Reshaping a nanobody against a hemerythrin-like protein

The target, a hemerythrin-like domain-containing protein from Streptomyces: MSPEDEATAHLLVTAAFHDAAARADEQGDPSIGDFSRAVLRQFEEHQHLEGALYAVVMRYAQEHASPEDVAALRRWMGEVTGS

The starting nanobody: QVQLQESGGGLVQAGGSLRLSCAASGNTSSINVMGWYRQAPGKERELVASIFGRSYPNYADSVKGRFTISRDNAKNTVYLQMNSLKPEDTAVYYCAANERRRSFLSFRNPDRVDYWGQGTQVTVSS

Here is the predicted structure of the unmutated complex.
Amino acid sequence: MSPEDEATAHLLVTAAFHDAAARADEQGDPSIGDFSRAVLRQFEEHQHLEGALYAVVMRYAQEHASPEDVAALRRWMGEVTGS
Amino acid sequence: QVQLQESGGGLVQAGGSLRLSCAASGNTSSINVMGWYRQAPGKERELVASIFGRSYPNYADSVKGRFTISRDNAKNTVYLQMNSLKPEDTAVYYCAANERRRSFLSFRNPDRVDYWGQGTQVTVSS
């Protein structure tokens, strides 16, 4: 696994849920905010992301990241899931 | 097509605080990372802090816990709150930004930064 792909993927996972929490707080949605922070804590502490949440990170990356970084994220997801 | 205007620099005693501001104007919709570099006399520019996407921050180890980067989305303005300042923080601080077309890793290399501000001097006396 490329160290650069891993660094890119870790940044995008953490950015996605950090921004989701911030957005939820702005919109007054404590349920989504608390969920997003719990996902971030689990990922930061245990390097684990539930498989159902990969699509959330990919959508975030497609909105905010370069095509090169989206490709790096896609490679990382394939490595960590065995795909 | 993007202009960056820094403000807030100055002279402060060690242990003091300053808040830098960077207002972005022009075609800002393509910008996905903004942040601050600094350059001390005789040294290379170094990345201090950045915001990726909407609000996600990152910091150099030397400033973690003392500096806070934030963004006012309504004003296209990024702030650097600098607390517990030390003489080694003395530098010209530059606002920087990259377009979404570049990998965010490019922002770590000053030669791959798309836009620079003019810089604002921060001087920390002992």

The site is mostly helical. One stretch of the target runs from Glu4 to Glu26, with Leu11, Leu12 and Ala15 offering a nonpolar surface. Another runs from Tyr60 to Asp69, through a short loop at Ala65 and Ser66. The nanobody meets them with Asn32 in CDR1, positions 52 to 57 in CDR2, and part of CDR3. Numbering is sequential along each chain, not by an antibody scheme.

Every structure and binding effect here is a computer prediction, not a measurement. Each variant is built on the incumbent, the best design so far, and compared with it.

What does F52T/F104P do? The binder's Phe52 rests against the target's Leu11, Leu12, Ala15, Tyr60, His64 and Ala65. Its Phe104 touches Thr8, Leu11 and Asp69, with a backbone hydrogen bond to the last.

Result: The variant ranks far lower, and no reliable pose emerges. Both swaps shed aromatic surface, and proline has no backbone NH to donate, but their effects cannot be separated here.

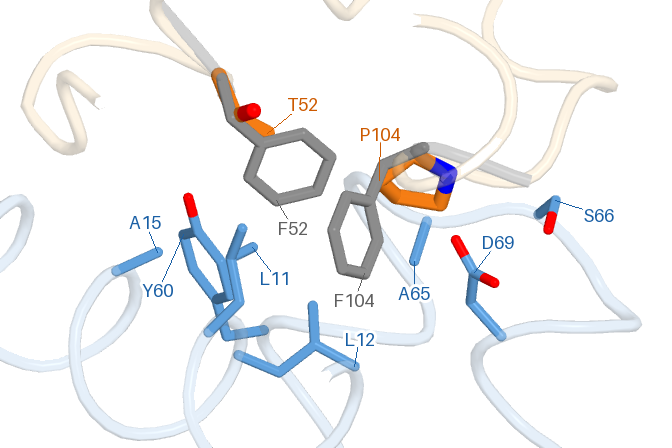
F52T/F104P overlaid on the incumbent's pose, with old side chains gray, new ones orange, and target residues such as Leu11, Tyr60 and Asp69 blue. These views use one predicted model apiece and draw its polar contacts as dashes; some don't hold up in repeat predictions, and the text doesn't count them.

How does Y56N fare? The binder's Tyr56 lies along the target's Leu11, Thr14, Ala15 and His18, hydrogen bonding to Thr14 and, through its backbone, to Asp19.

Result: The swap is predicted to impair binding severely. Asn56 still bonds to Thr14 and adds a bond to the backbone of Leu11, but loses the Leu11 packing and the Asp19 link. A small amide is probably a poor substitute for a broad ring.

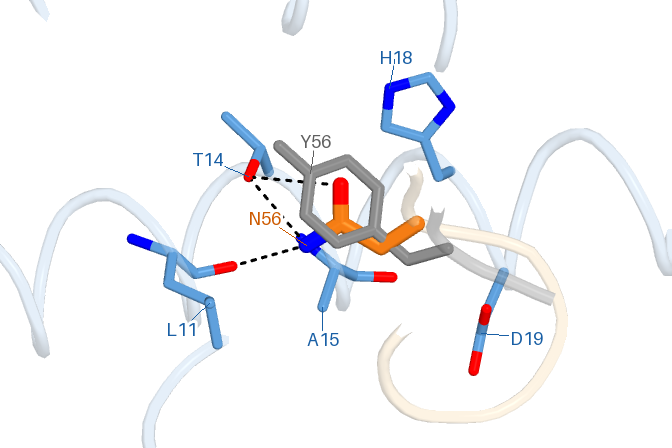
Y56N beside the target's Leu11, Thr14, Ala15, His18 and Asp19.

What about Y56R/L105F? This replaces the same tyrosine along with the binder's Leu105, which only grazes the target's Glu4 and Thr8.

Result: Affinity is expected to fall sharply, and the complex cannot be modelled with confidence. Losing the tyrosine may be enough to explain this, so we learn little about Phe105.

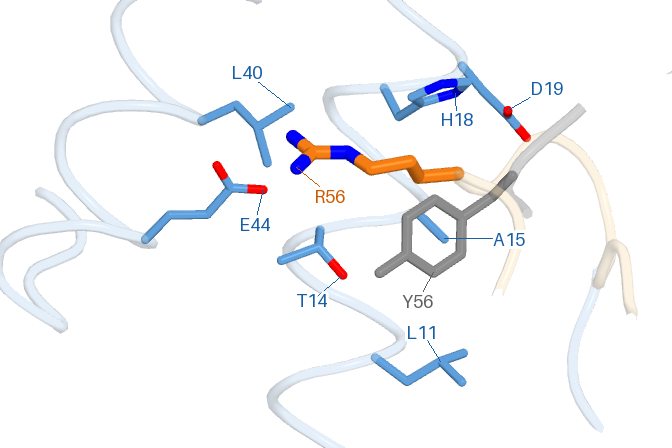
Y56R overlaid on the incumbent's pose, near the target's Leu11, Thr14, His18 and Asp19.

What happens with S103T? The binder's Ser103 hydrogen bonds to the target's Asp69.

Result: The variant ranks far lower and has no dependable pose. Threonine keeps the hydroxyl, so the lost ground is hard to explain from contacts. Branching next to the backbone may not suit this loop.

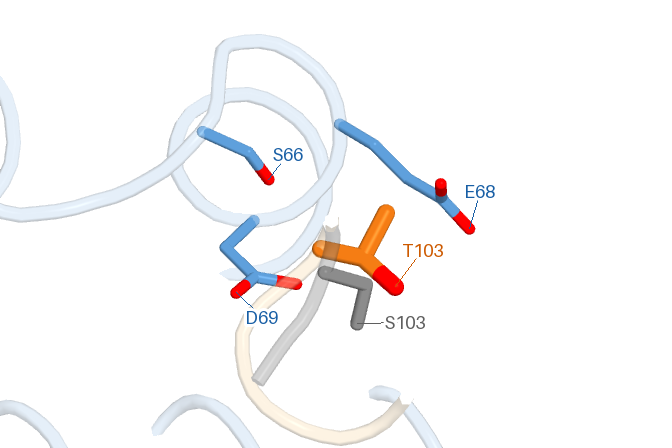
S103T overlaid on the incumbent's pose, by the target's Ser66, Glu68 and Asp69.

Next, what does N32L do? The binder's Asn32 makes a hydrogen bond to the backbone of the target's His64.

Result: The modelled interface deteriorates badly, leaving the binder's placement uncertain. Leucine is similar in size but its side chain cannot hydrogen bond, which suggests the amide matters.

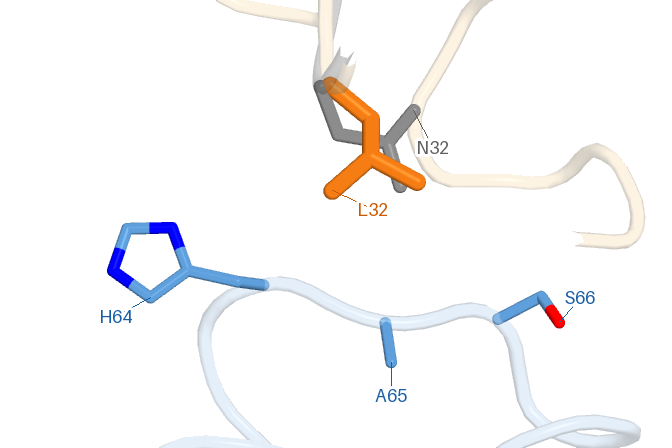
N32L overlaid on the incumbent's pose, by the target's His64, Ala65 and Ser66.

And R100L? The binder's Arg100 hydrogen bonds to the backbone of the target's Gln62, Glu63 and Ala65 and leans on His64 and Ala65. Its own backbone pairs with that of Ser66.

Result: Predicted binding is greatly impaired, with no trustworthy pose. Arginine seems to cap the carbonyls exposed where the target helix ends, something leucine cannot do.

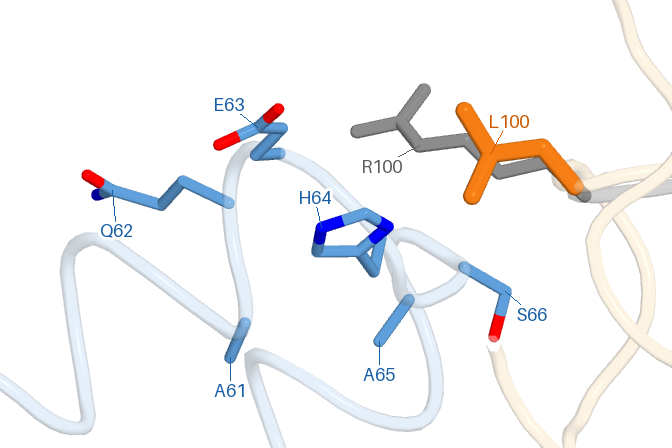
R100L overlaid on the incumbent's pose, along the target's Ala61 to Ser66.

What comes of N58W? The binder's Asn58, in CDR2, has no consistent contact with the target.

Result: The ranking is essentially unchanged, and the incumbent stays. Trp58 finds no lasting partner either, so its extra surface apparently goes unused.

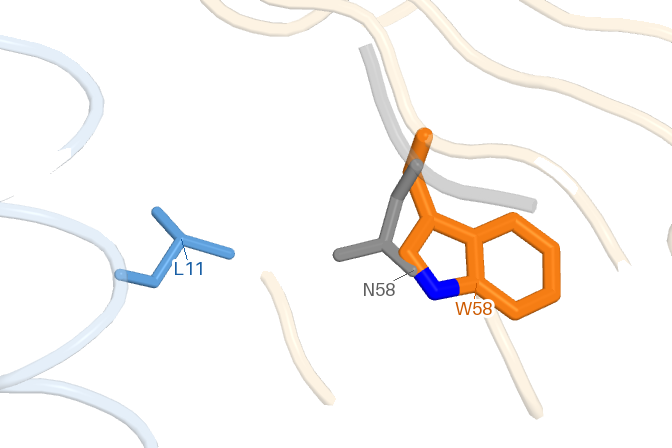
N58W shown with the target's Leu11.

How does R102L turn out? The binder's Arg102 just brushes the target's Ser66 and Asp69.

Result: A large drop in affinity is expected, and no convincing pose is found. Such light contacts do not explain it. The arginine may support the loop's shape or complement the acidic surface nearby.

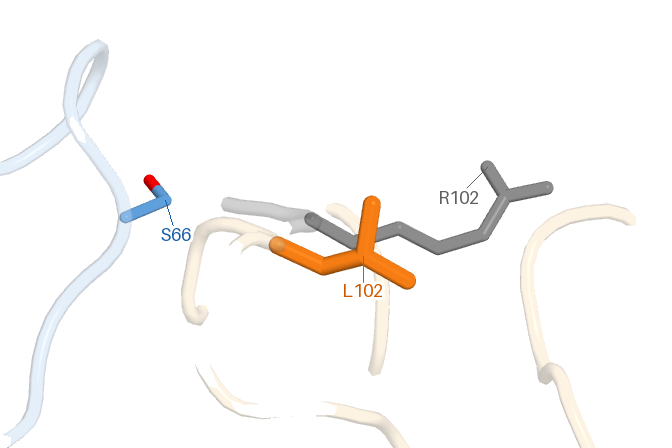
R102L overlaid on the incumbent's pose, near the target's Ser66.

What does F52D/R100V bring? It replaces both the binder's ring against the target's Leu11, Leu12 and Tyr60 and its arginine along Gln62 to Ser66.

Result: This variant ranks far lower, without a settled pose. Aspartate would put charge on a nonpolar patch, and valine lacks arginine's hydrogen bond donors. Either could be responsible.

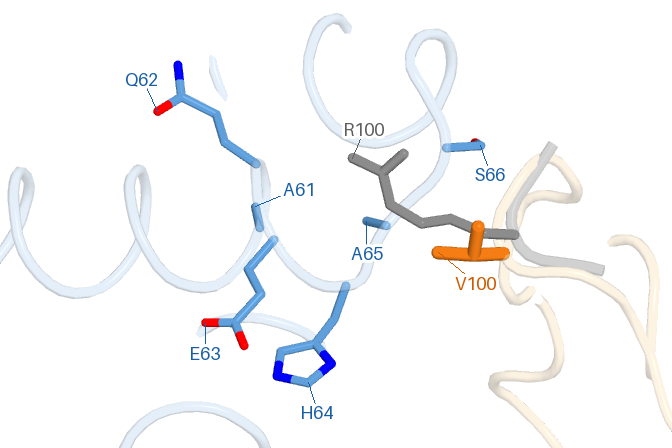
R100V overlaid on the incumbent's pose, along the target's Ala61 to Ser66.

What about S103K? The starting design is still the incumbent, with its Ser103 bonded to the target's Asp69.

Result: The swap is predicted to improve binding, and the variant becomes the incumbent. Lys103 forms a salt bridge with the target's Glu4 and lies against Glu68 and Asp69. Elsewhere, the binder's Arg54 gains a salt bridge to Asp19, and Phe104 reaches Ala65. A long, unbranched, positive side chain appears to suit this acidic corner in a way threonine does not.

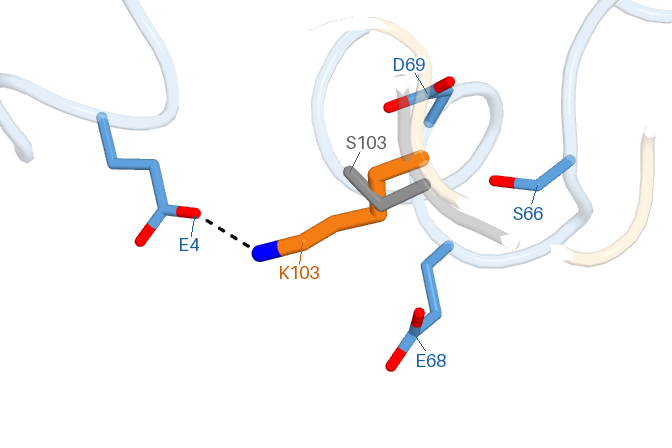
S103K among the target's Glu4, Ser66, Glu68 and Asp69.

How does F104L fare? In the incumbent, the binder's Phe104 sits against the target's Leu11, Leu12, His64 and Ala65, its backbone bonded to Asp69.

Result: The modelled interface improves, so F104L joins S103K in the incumbent. Leu104 keeps the backbone bond and contacts Leu12, Ala65 and Asp69. The binder's Phe52 gains packing with Leu12, Ala15 and Tyr60, though Lys103 loses its contact with Asp69 and Leu105 its packing with Leu11. The smaller side chain may leave Phe52 room to settle.

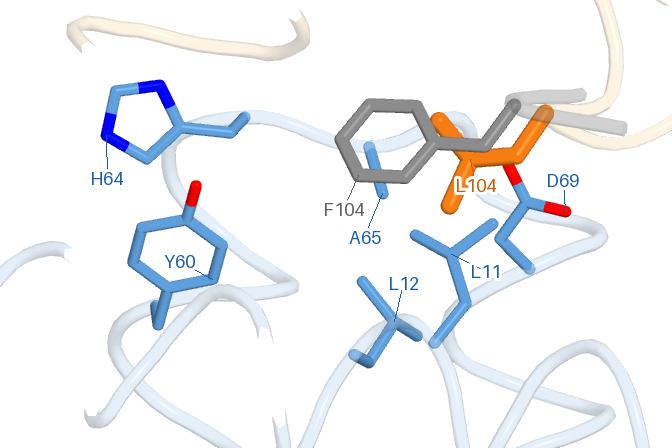
F104L with the target's Leu11, Leu12, Tyr60, His64, Ala65 and Asp69.

What happens with R54V? The binder's Arg54 has a salt bridge to the target's Glu26 but sits near the like charge of Arg23.

Result: The variant ranks far lower, and its pose is unreliable. Valine removes the repulsion along with the salt bridge, and may be too short or too branched to offer anything in their place.

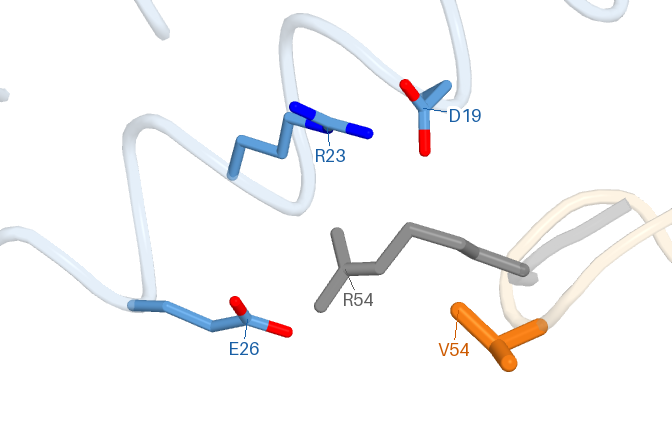
R54V overlaid on the incumbent's pose, by the target's Asp19, Arg23 and Glu26.

And N32I/P57T? The binder's Asn32 bonds to the backbone of the target's His64, while its Pro57 rests on His18.

Result: The pair is expected to reduce affinity substantially. Ile32 touches His64 without the hydrogen bond, and Thr57 has no stable contact. Despite small gains elsewhere, the binder's Phe52 slips off Leu12 and His64, and Arg100 loses its bond to Gln62. This fits a need for Asn32, though P57T may contribute.

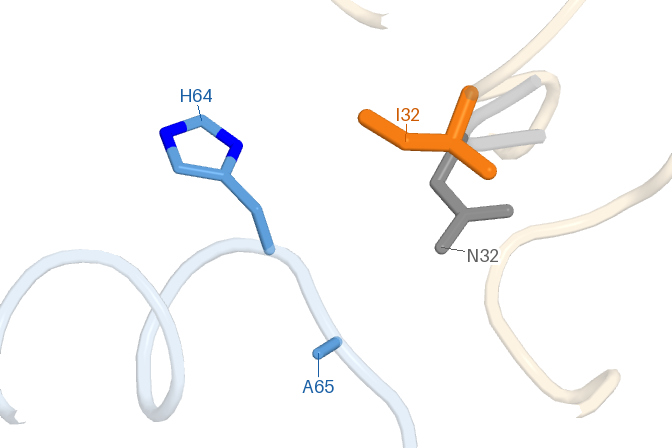
N32I beside the target's His64 and Ala65.

What does F52T do alone? The binder's Phe52 now spans the target's Leu11, Leu12, Ala15, Tyr60 and His64.

Result: Predicted binding suffers heavily. Thr52 manages only a glancing touch on Ala15. The binder's Pro57 loses His18, and Arg100 loses its Gln62 bond and Ala65 packing, although Leu105 regains Leu11. The ring seems to bridge the two stretches of the site and steady the contacts around it.

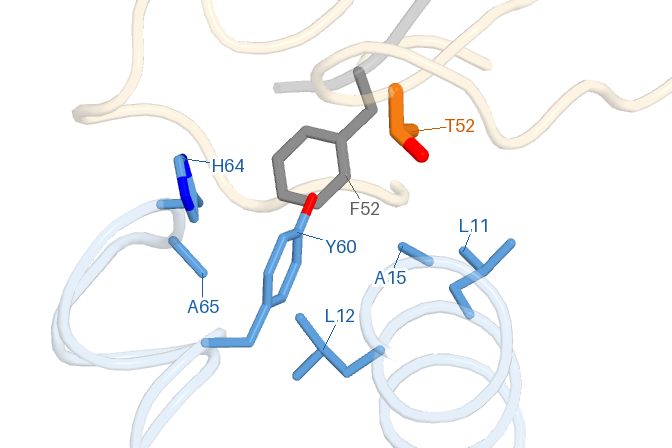
F52T facing the target's Leu11, Leu12, Ala15, Tyr60 and His64.

How about N32Q/F52Y? This lengthens the binder's amide that bonds to the target's His64, and adds a hydroxyl to the ring between Leu11 and Tyr60.

Result: The variant ranks lower. Gln32 merely skims His64 and Ala65, Tyr52 keeps only Leu11, and Pro57 leaves His18. New contacts from the binder's Ser55 and Leu104 do not make up for it. Exact fit probably matters, but neither swap is isolated.

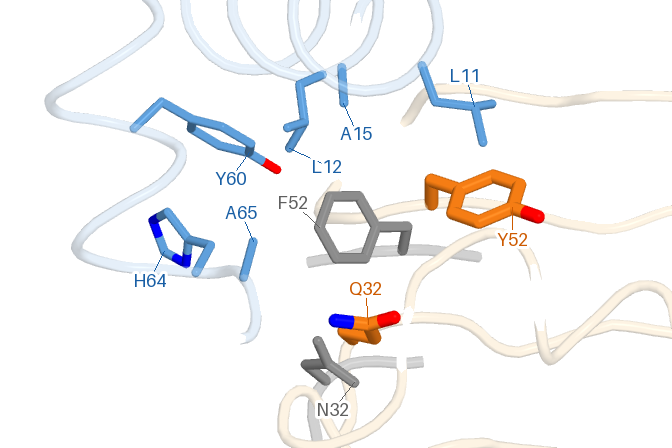
N32Q/F52Y with the target's Leu11, Leu12, Tyr60, His64 and Ala65.

What comes of Y56F/R102W? The binder's Tyr56 covers the target's Leu11, Thr14, Ala15 and His18, and its Arg102 lightly touches Ser66 and Asp69.

Result: The modelled interface deteriorates greatly, and the nanobody docks differently. Phe56 meets the target's Thr14, Phe43 and Glu44, while the backbone of Trp102 bonds to His18. With both residues changed, the shift cannot be pinned on the missing hydroxyl.

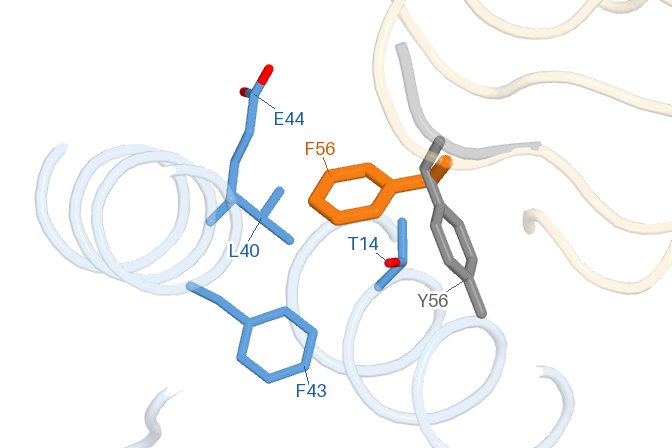
Y56F with the two binders superimposed, near the target's Thr14, Leu40, Phe43 and Glu44.

What does R54W/L105W do? The binder's Arg54 pairs with the target's Glu26 beside Arg23, and its Leu105 makes only faint contact with Glu4, Ala7, Thr8 and Leu11.

Result: The swaps are expected to enhance affinity, and both enter the incumbent. Trp54 lies on Asp19 and Arg23, with a backbone hydrogen bond to Asp19. Trp105 covers Ala7, Thr8 and Leu11 and hydrogen bonds to Thr8, while Leu104 picks up Leu11. Unlike valine, a flat indole at 54 can plausibly trade charge repulsion for broad packing, and the one at 105 seems to fill an underused surface. How the credit divides is unknown.

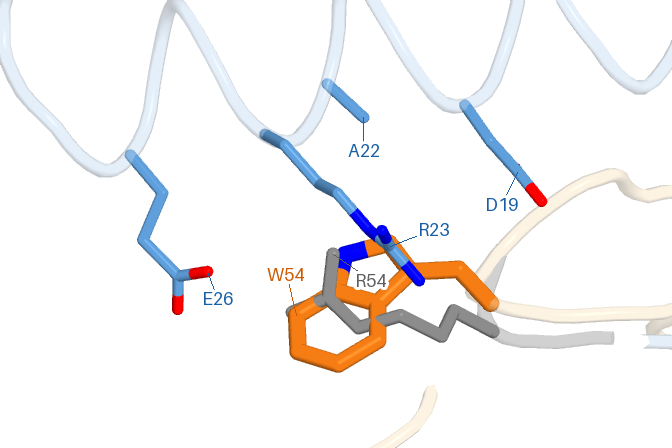
R54W against the target's Asp19, Ala22, Arg23 and Glu26.

What happens with G53Y? The binder's Gly53 makes marginal contact with the target's Asp19, Tyr60 and His64.

Result: The variant ranks far lower and yields no credible pose. There may be no room for a ring, or the loop may need glycine's backbone freedom.

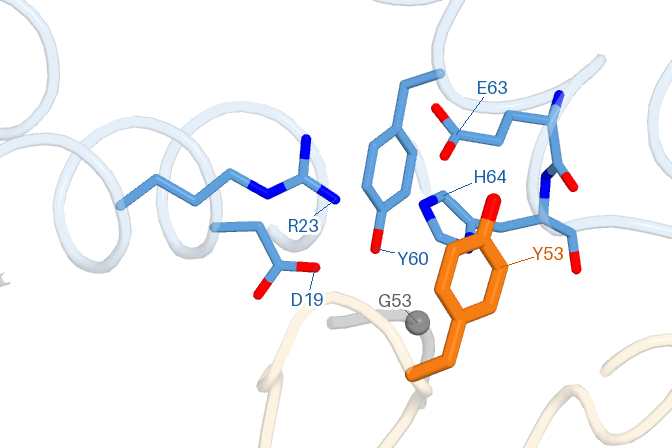
G53Y overlaid on the incumbent's pose, among the target's Asp19, Arg23, Tyr60 and His64.

The best design is R54W/S103K/F104L/L105W, which ranks far higher than the start and has a confidently predicted interface: QVQLQESGGGLVQAGGSLRLSCAASGNTSSINVMGWYRQAPGKERELVASIFGWSYPNYADSVKGRFTISRDNAKNTVYLQMNSLKPEDTAVYYCAANERRRKLWSFRNPDRVDYWGQGTQVTVSS

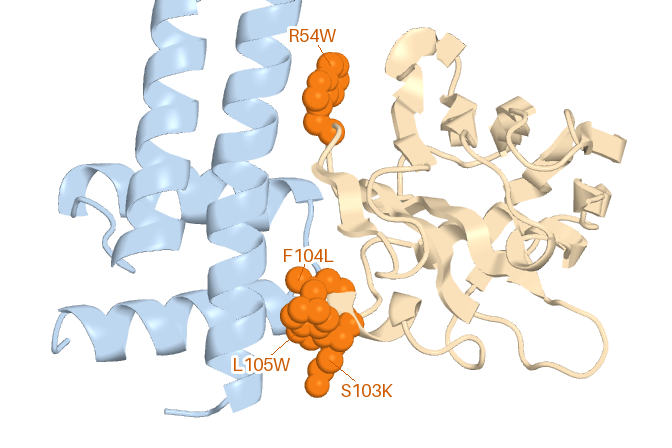
The final complex, with the target pale blue, the binder pale orange and the side chains changed from the start as orange spheres.

So what does this target want? The predictions favor a core in which the binder's Phe52 bridges the target's Leu11, Leu12, Ala15, Tyr60 and His64, and its Tyr56 covers the helix from Leu11 to His18. They favor polar anchors too: Asn32 and Arg100 on the target backbone around His64, and Ser55 on Asp19.

Around that core, they favor lysine at 103 for the target's acidic corner, leucine at 104 for the patch at Leu11 and Leu12, and tryptophans at 54 and 105, supported only as a pair, to cover Asp19 and Arg23 on one side and Ala7 to Leu11 on the other.

They argue against shrinking the rings at 52 and 56, making 32 or 100 nonpolar, and using short branched side chains at 54 or 103. Gly53 and Arg102 look best left alone despite their slight contacts, and bulk at 58 brings no predicted benefit.